Substitutions in a minibinder against a SnoaL-like domain protein

The target was a SnoaL-like domain-containing protein from a Gemmatimonadota bacterium.

Target sequence: MRKILPVLSILTITACAPASDGNSQSMAMPDEATIVAALDTAVELFLTSWNAGDADALSTRYTEDAVSFLESRPEPIHGQNAIRTHFEAILGPDGSDYQTTQTAVRLGHEMLGPNLVAAYGTWETVYPDGAMTQNGFWSTVERITDGVAQIVLHTAGAYGEMN

Starting binder sequence: MSKKKKKISKKFRKNLPKLIEAIEEAAGFDVLDAKAVIKFYYKFYKKIFSEEDIEEIEEIFEKALKKVEKKDKEEDD

In silico complex, binder last:
Amino acid sequence: MRKILPVLSILTITACAPASDGNSQSMAMPDEATIVAALDTAVELFLTSWNAGDADALSTRYTEDAVSFLESRPEPIHGQNAIRTHFEAILGPDGSDYQTTQTAVRLGHEMLGPNLVAAYGTWETVYPDGAMTQNGFWSTVERITDGVAQIVLHTAGAYGEMN
Amino acid sequence: MSKKKKKISKKFRKNLPKLIEAIEEAAGFDVLDAKAVIKFYYKFYKKIFSEEDIEEIEEIFEKALKKVEKKDKEEDD
Repeated sequence: MRKILPVLSILTITACAPASDGNSQSMAMPDEATIVAALDTAVELFLTSWNAGDADALSTRYTEDAVSFLESRPEPIHGQNAIRTHFEAILGPDGSDYQTTQTAVRLGHEMLGPNLVAAYGTWETVYPDGAMTQNGFWSTVERITDGVAQIVLHTAGAYGEMN
Repeated sequence: MSKKKKKISKKFRKNLPKLIEAIEEAAGFDVLDAKAVIKFYYKFYKKIFSEEDIEEIEEIFEKALKKVEKKDKEEDD
């Protein structure tokens, strides 16, 4: 009994301890189903946030140091806070994308390393009153942490036409 | 997966070197392999854009990869 108690206490105590499991979790690759679920949830969160005009929620899709290169801007946008400010401007009452509805499709992904995945797809934006639609492409590099994907690098643009 | 090819806008093509610079900067966050990201983006763009458009941007990607490879060669651990 005494010997069993000390051994059990060590094993059970270390269930919360930092040493026993902490070193292996960040080195294991998630399986394919976990990656796909994280990327699907990420796209849904992006669209829900865009369609609600919620720049704060939309910015949570990005890491703190994320970089966003949007065709509409002359320079990349650096940092989650600057990305939030950009979305506030374009989705707000005076913004170019005010009251728009966006849909998107992820067409593929590729693992780049531990917890790092590249994804790509298409988007479509419908403007108020059905005045027009636009469509284009997007690609992201995303970090997956505990099943949650956040954008580290975002590129998007509209499809062009011949001169 | 590969369906009708799309056109690269003139604006996106003009700004593509800025994208490459952004990838290289993001690699400094210890989360990106710039070479792998540049290769991925080229592979992706080849899937969605016409061969004519890809030929116009191919040199930009080749230059970027050579620059990254040269930098890796000059850098020790």

All structures and binding outcomes described here were computed, not measured in the laboratory.

1. F12L, Y41M, Y45K and F49E together gave much weaker predicted binding than the starting design, which remained the baseline. On the target, Phe69 had met binder Phe12, Ser139 and Leu153 had met Tyr41 of helix 2, and Phe137 had met Phe12, Tyr45 and Phe49. The variant could not be placed reliably. Replacing these aromatic rings, some with charges, probably stripped the cover from a largely nonpolar surface.

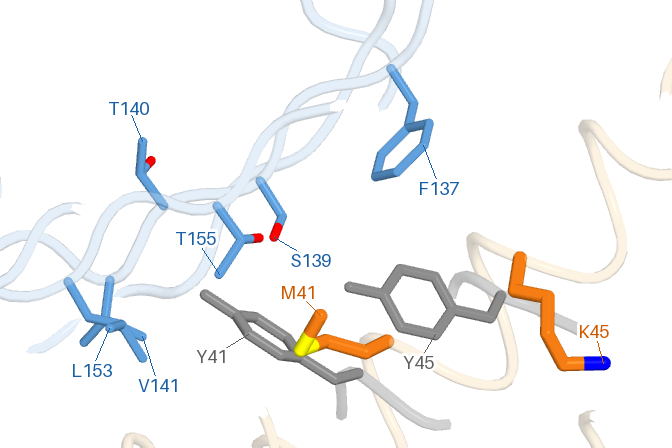
Y41M and Y45K near target Phe137, Ser139, Leu153 and Thr155, with old side chains gray, new ones orange and target residues blue. Throughout, dashed lines are the polar contacts of just the one model drawn; a bond that most other predictions lack is treated as absent in the text.

2. In the K3Q and K43R variant, predicted recognition of the target improved, making it the new baseline. Binder position 3, in the N-terminal loop, made no lasting contact either way. In helix 2, Arg43 kept the salt bridge that lysine had made with target Glu110. Arginine's broad guanidinium group may pair better with that carboxylate, although K43R was not tested alone.

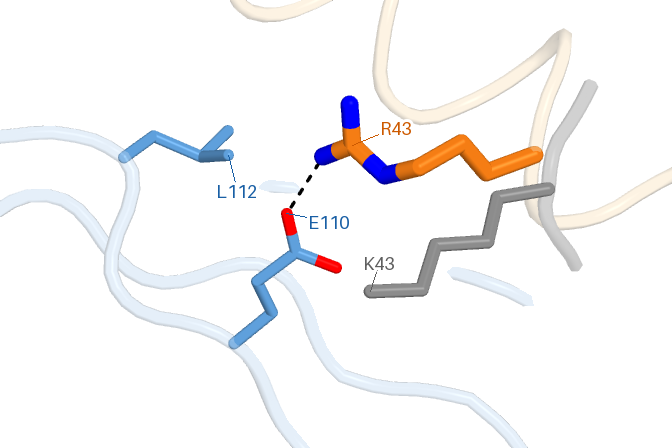
K43R beside target Glu110 and Leu112.

3. The predicted effect of Y45W and I48A on affinity was detrimental. Both helix 2 residues had rested against target Phe137. Trp45 still did, but Ala48 no longer reached the target. The lost nonpolar contact, the bulkier ring or both may have been responsible.

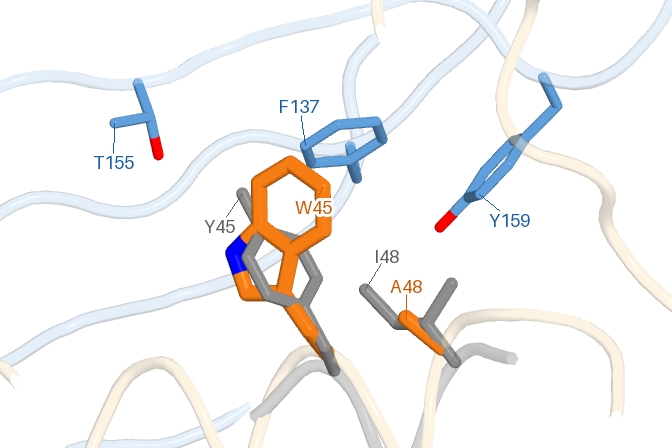
Y45W and I48A near target Phe137, Thr155 and Tyr159.

4. Predicted affinity for the K6E and D33R variant fell sharply, and no dependable binding arrangement emerged. Lys6, in the binder's N-terminal loop, had lain along target Phe137 and Tyr159 and hydrogen-bonded to the Ala158 backbone. Asp33 of helix 2 had touched target Leu116. Both substitutions reversed a charge, and glutamate could not donate lysine's side-chain hydrogen bond.

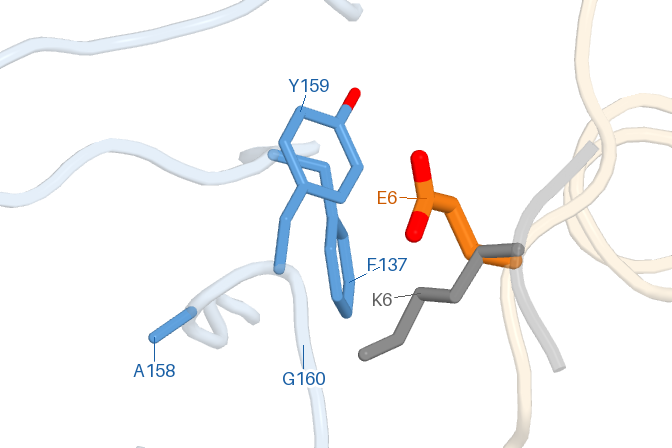
K6E with target Phe137, Ala158, Tyr159 and Gly160.

5. Compared with the baseline, A26F with V37Q was predicted to bind more weakly. In helix 1, Ala26 had only grazed target Val152, whereas phenylalanine engaged both Val67 and Val152. In helix 2, however, Gln37 kept little of valine's contact with target Val141. The binder shifted, and its Ile23 left target Leu153. A polar amide probably suited this hydrophobic patch poorly, or the new ring displaced the helix.

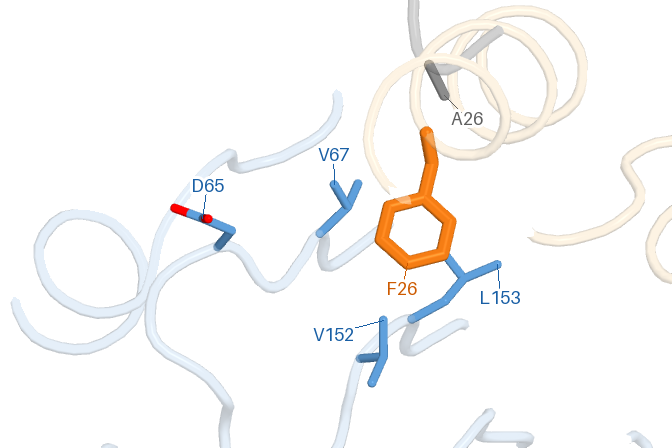
A26F near target Asp65, Val67, Val152 and Leu153.

6. In the N15M and V68L variant, modelled recognition was better than in the baseline, and both substitutions were carried forward. Met15 in helix 1 lay against target Phe69, as asparagine had, and binder Ala22 now reached that ring too. A flexible, nonpolar side chain plausibly made a better partner for phenylalanine. Position 68 in helix 3 stayed clear of the target, though an indirect contribution remained possible.

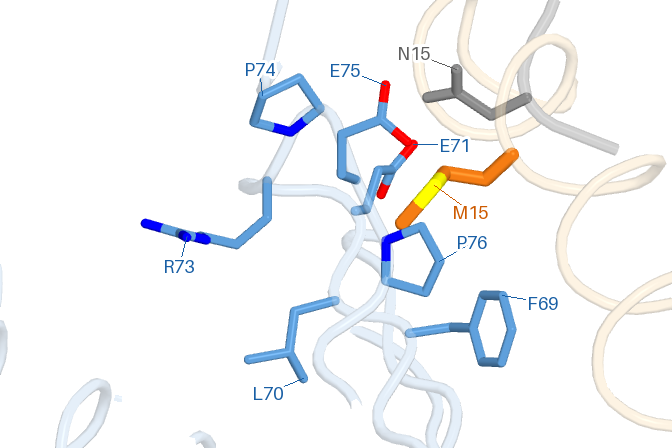
N15M beside target Phe69 and the Leu70 to Pro76 region.

7. The expected effect of K6R and S9V on affinity was strongly detrimental. In this baseline, binder loop residues Lys6 and Ser9 only brushed target Tyr159 and Glu71, respectively. Neither replacement held a contact, and binder Phe29 lost target Val141. These small changes did not readily explain so large a decline.

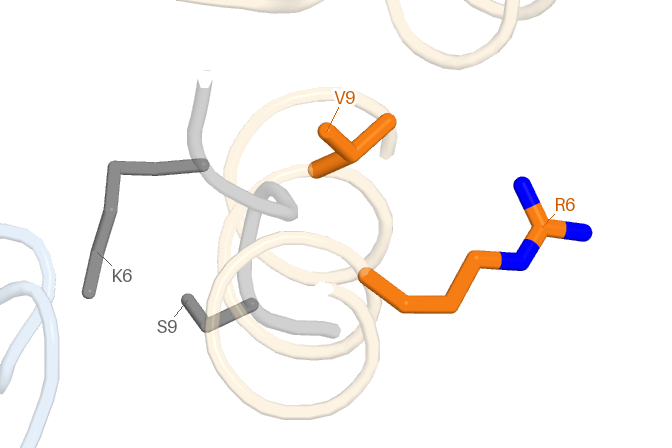
K6R and S9V, with the old binder laid onto the new pose and no target residue close enough to draw.

8. Predicted affinity for the A22S and Y45D variant dropped steeply, leaving its position on the target uncertain. Binder Ala22 had contacted target Phe69, while Tyr45 had lightly touched target Phe137 and Thr155. Placing a hydroxyl and a carboxylate beside aromatic rings probably incurred a cost for shedding water that no new bond repaid.

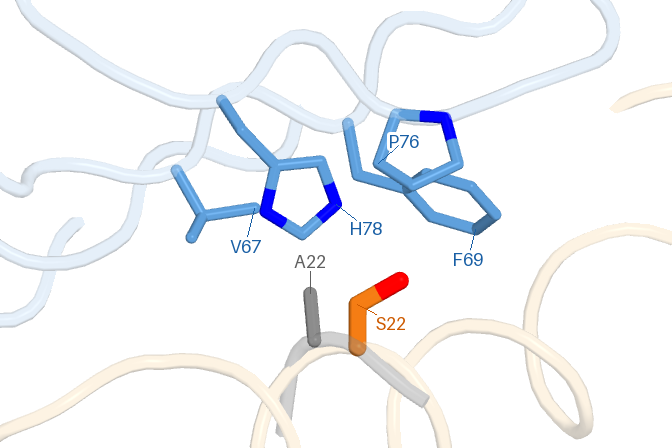
A22S near target Val67, Phe69, Pro76 and His78.

9. M1R with I23W was predicted to be far weaker than the baseline. The binder's first residue made no stable contact in either form. In helix 1, Trp23 kept isoleucine's contact with target Leu153 and added a hydrogen bond to Thr155. Yet the binder moved, and its Phe29 lost target Leu116 and Val141. The indole may have been too large to let the helices seat properly.

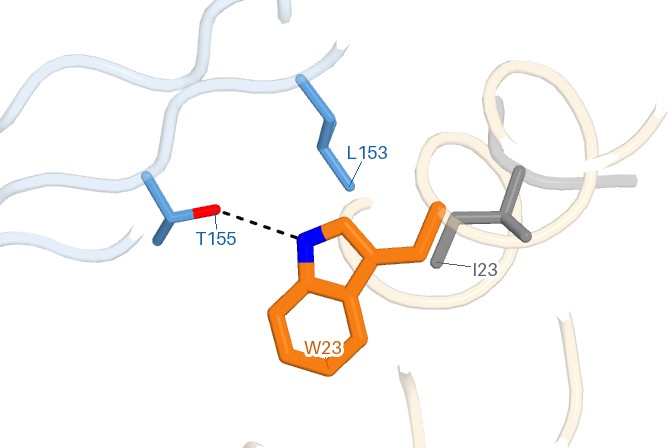
I23W against target Leu153 and Thr155.

10. In the Y41R and R43Y variant, predicted recognition was much poorer than in the baseline. Binder Tyr41 had covered target Val141 and Thr155; arginine instead touched Leu153 and hydrogen-bonded to Ser139 and Thr155. Tyr43 gave up the salt bridge to target Glu110 and found no other partner. The new hydrogen bonds probably could not offset the lost ion pair and a charge brought against the sheet.

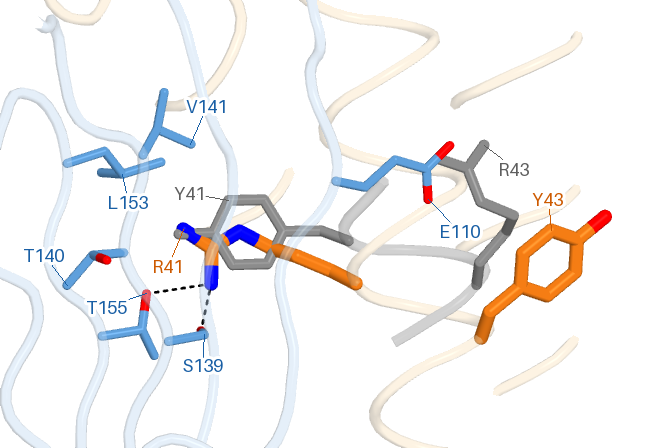
Y41R and R43Y with target Glu110, Ser139, Val141, Leu153 and Thr155.

11. The modelled effect of L19I and Y45K on affinity was severely detrimental. In helix 1, Leu19 had spanned target Phe69 and Thr155, but isoleucine reached only Phe69. Lys45 lost tyrosine's light contacts, and the binder changed position. Every variant with a charge at position 45 had fared badly, suggesting a preference for a neutral residue, although other substitutions always accompanied it.

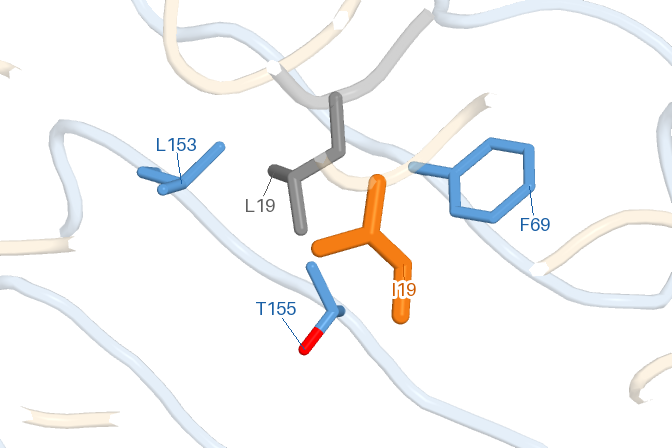
L19I near target Phe69, Leu153 and Thr155.

12. Predicted affinity for the M15L and K18N variant went down. Binder Leu15 touched target Glu75 instead of Phe69. One helical turn away, Asn18 retained lysine's contact with target Pro76 but lost its salt bridge to Glu75. Methionine's flexibility and lysine's charge may each have mattered here.

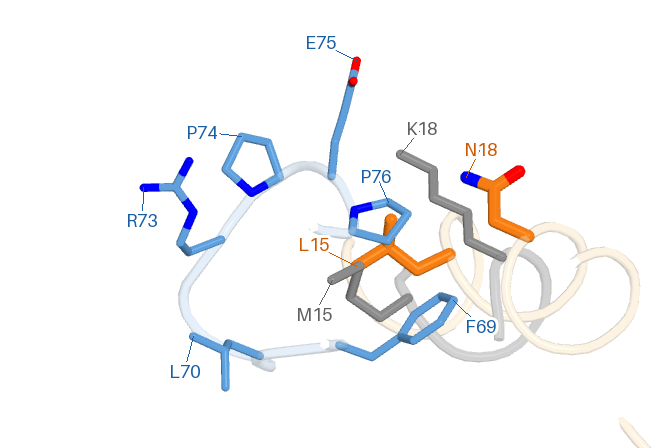
M15L and K18N beside target Phe69, Glu75 and Pro76.

13. Against the baseline, I23W with F29K gave far weaker predicted binding. Binder Trp23 still met target Leu153, but the binder again shifted. Phe29, in the loop between helices 1 and 2, had nestled among target Leu116, Val141 and Val152, and lysine engaged none of them. Binder Val37 also left Val141. A charged side chain probably could not replace the ring in this hydrophobic cluster.

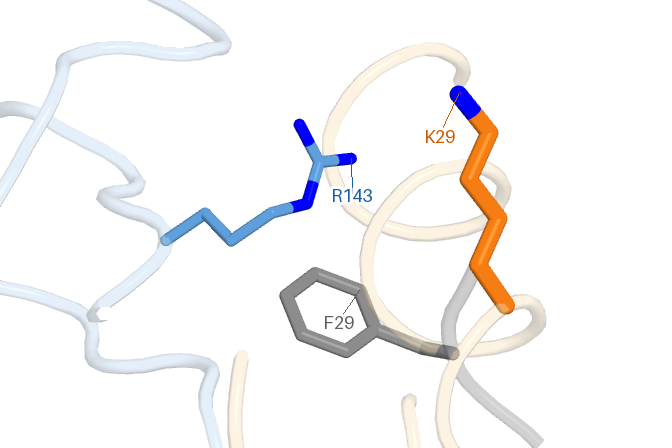
F29K near target Arg143, with the old binder laid onto the new pose.

14. In the K7E and F49R variant, expected recognition was poorer than in the baseline. Neither binder loop position held a persistent contact in this baseline or in the variant, although binder Ala22 lost target Phe69. The contacts offered no clear explanation.

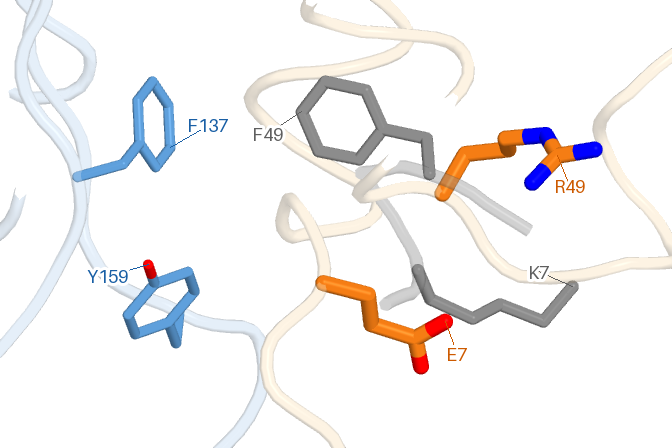
F49R and K7E with target Phe137 and Tyr159.

15. The predicted effect of A36L and F44L on affinity was markedly detrimental. In helix 2, Ala36 had fitted against target Leu112, which the larger leucine scarcely touched. Phe44 had spread across target Tyr120, Phe137 and Ser139, whereas leucine retained only Tyr120. Both replacements were hydrophobic, so shape was the likelier problem.

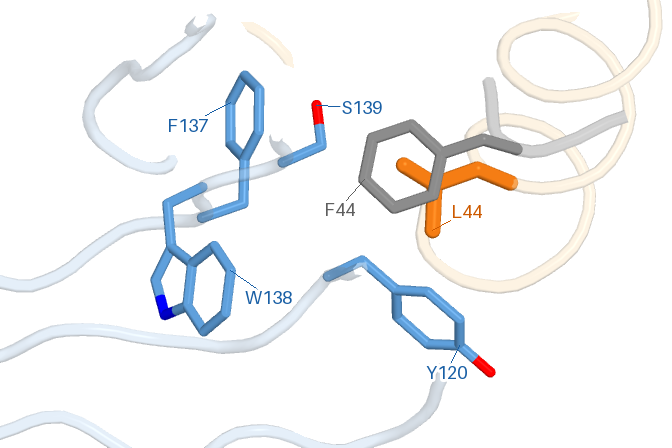
F44L with target Tyr120, Phe137, Trp138 and Ser139.

16. Predicted affinity for the A22V and Y45F variant went up, and it became the baseline. Binder Val22 kept alanine's contact with target Phe69 and extended to Val67. Phe45, lacking tyrosine's hydroxyl, only skimmed target Thr155. Together with the A22S and Y45D result, this suggested that nonpolar side chains suited these sites, without showing which mattered more.

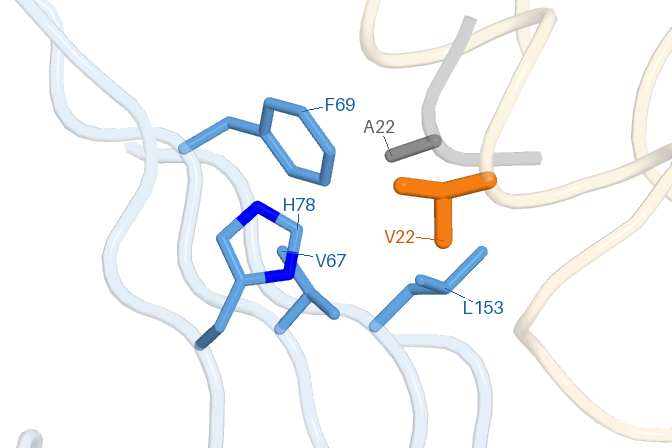
A22V near target Val67, Phe69, His78 and Leu153.

17. S2P, D33E, F40W and Y41H together were predicted to bind more strongly than the baseline and were retained. Binder Pro2 reached target Tyr159, where serine had made no regular contact. Glu33 kept target Leu116 and added a salt bridge to Arg143, a neighbor that might have repelled the earlier Arg33. Trp40 preserved phenylalanine's contacts with target Glu110, Ala118 and Tyr120, added Leu112 and hydrogen-bonded to Ser139. His41 gave up target Val141 but kept Leu153 and Thr155, hydrogen-bonding to the latter. Rings able to hydrogen-bond plausibly suited a sheet bearing both nonpolar and hydroxyl groups, though no substitution was isolated.

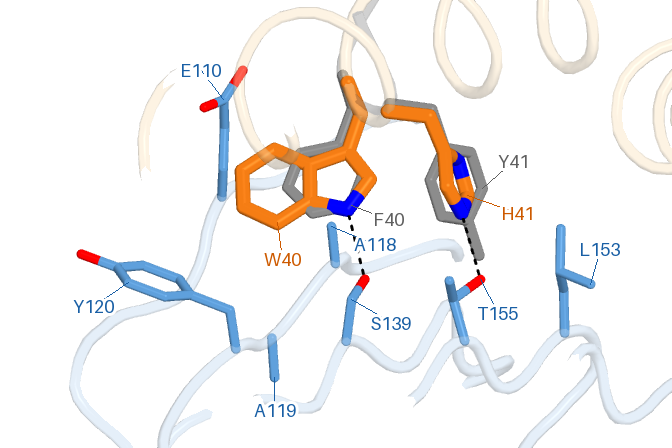
F40W and Y41H against target Glu110, Ala118, Tyr120, Ser139, Leu153 and Thr155.

Variant 17 was the best design overall, with a confidently modelled interface and much stronger predicted binding than the starting design. It carried S2P, K3Q, N15M, A22V, D33E, F40W, Y41H, K43R, Y45F and V68L.

Final binder sequence: MPQKKKKISKKFRKMLPKLIEVIEEAAGFDVLEAKAVIKWHYRFFKKIFSEEDIEEIEEIFEKALKKLEKKDKEEDD

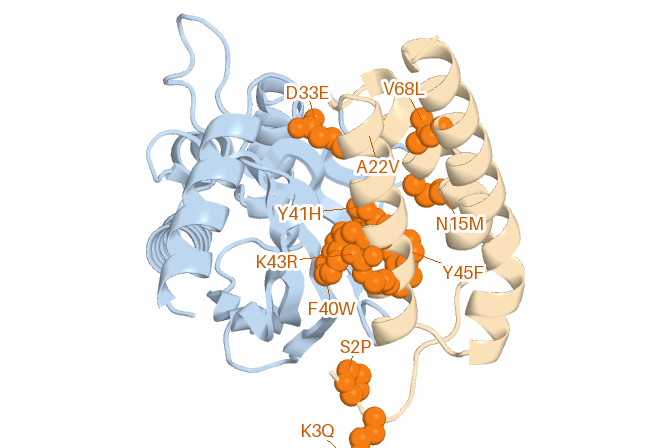
The final complex, with the target pale blue, the binder pale orange and side chains that differ from the start as orange spheres.

The predictions favored broad nonpolar coverage of the target's sheet, although grouped substitutions left each position's preference an inference. Helix 1 did best with Phe12, Met15 and Leu19 around target Phe69, and with compact Val22 and Ile23 against target Val67 and Leu153, respectively. Binder Phe29 and Val37 covered the patch around target Val141. Helix 2 favored a small residue at 36, rings with hydrogen-bonding ability at 40 and 41, phenylalanine at 44 and 45, and a sizeable aliphatic residue at 48 against target Phe137.

Around this core, the predictions favored complementary charges: binder Lys6, Lys18 and Arg43 opposite target Glu71, Glu75 and Glu110, respectively, and binder Glu33 opposite target Arg143. They disfavored removing or reversing those charges, introducing charges at binder positions 29, 41 or 45, placing polar residues at 22 or 37, and enlarging position 23 to tryptophan. New contacts accompanied higher predicted affinity mainly when the binder kept its position on the sheet.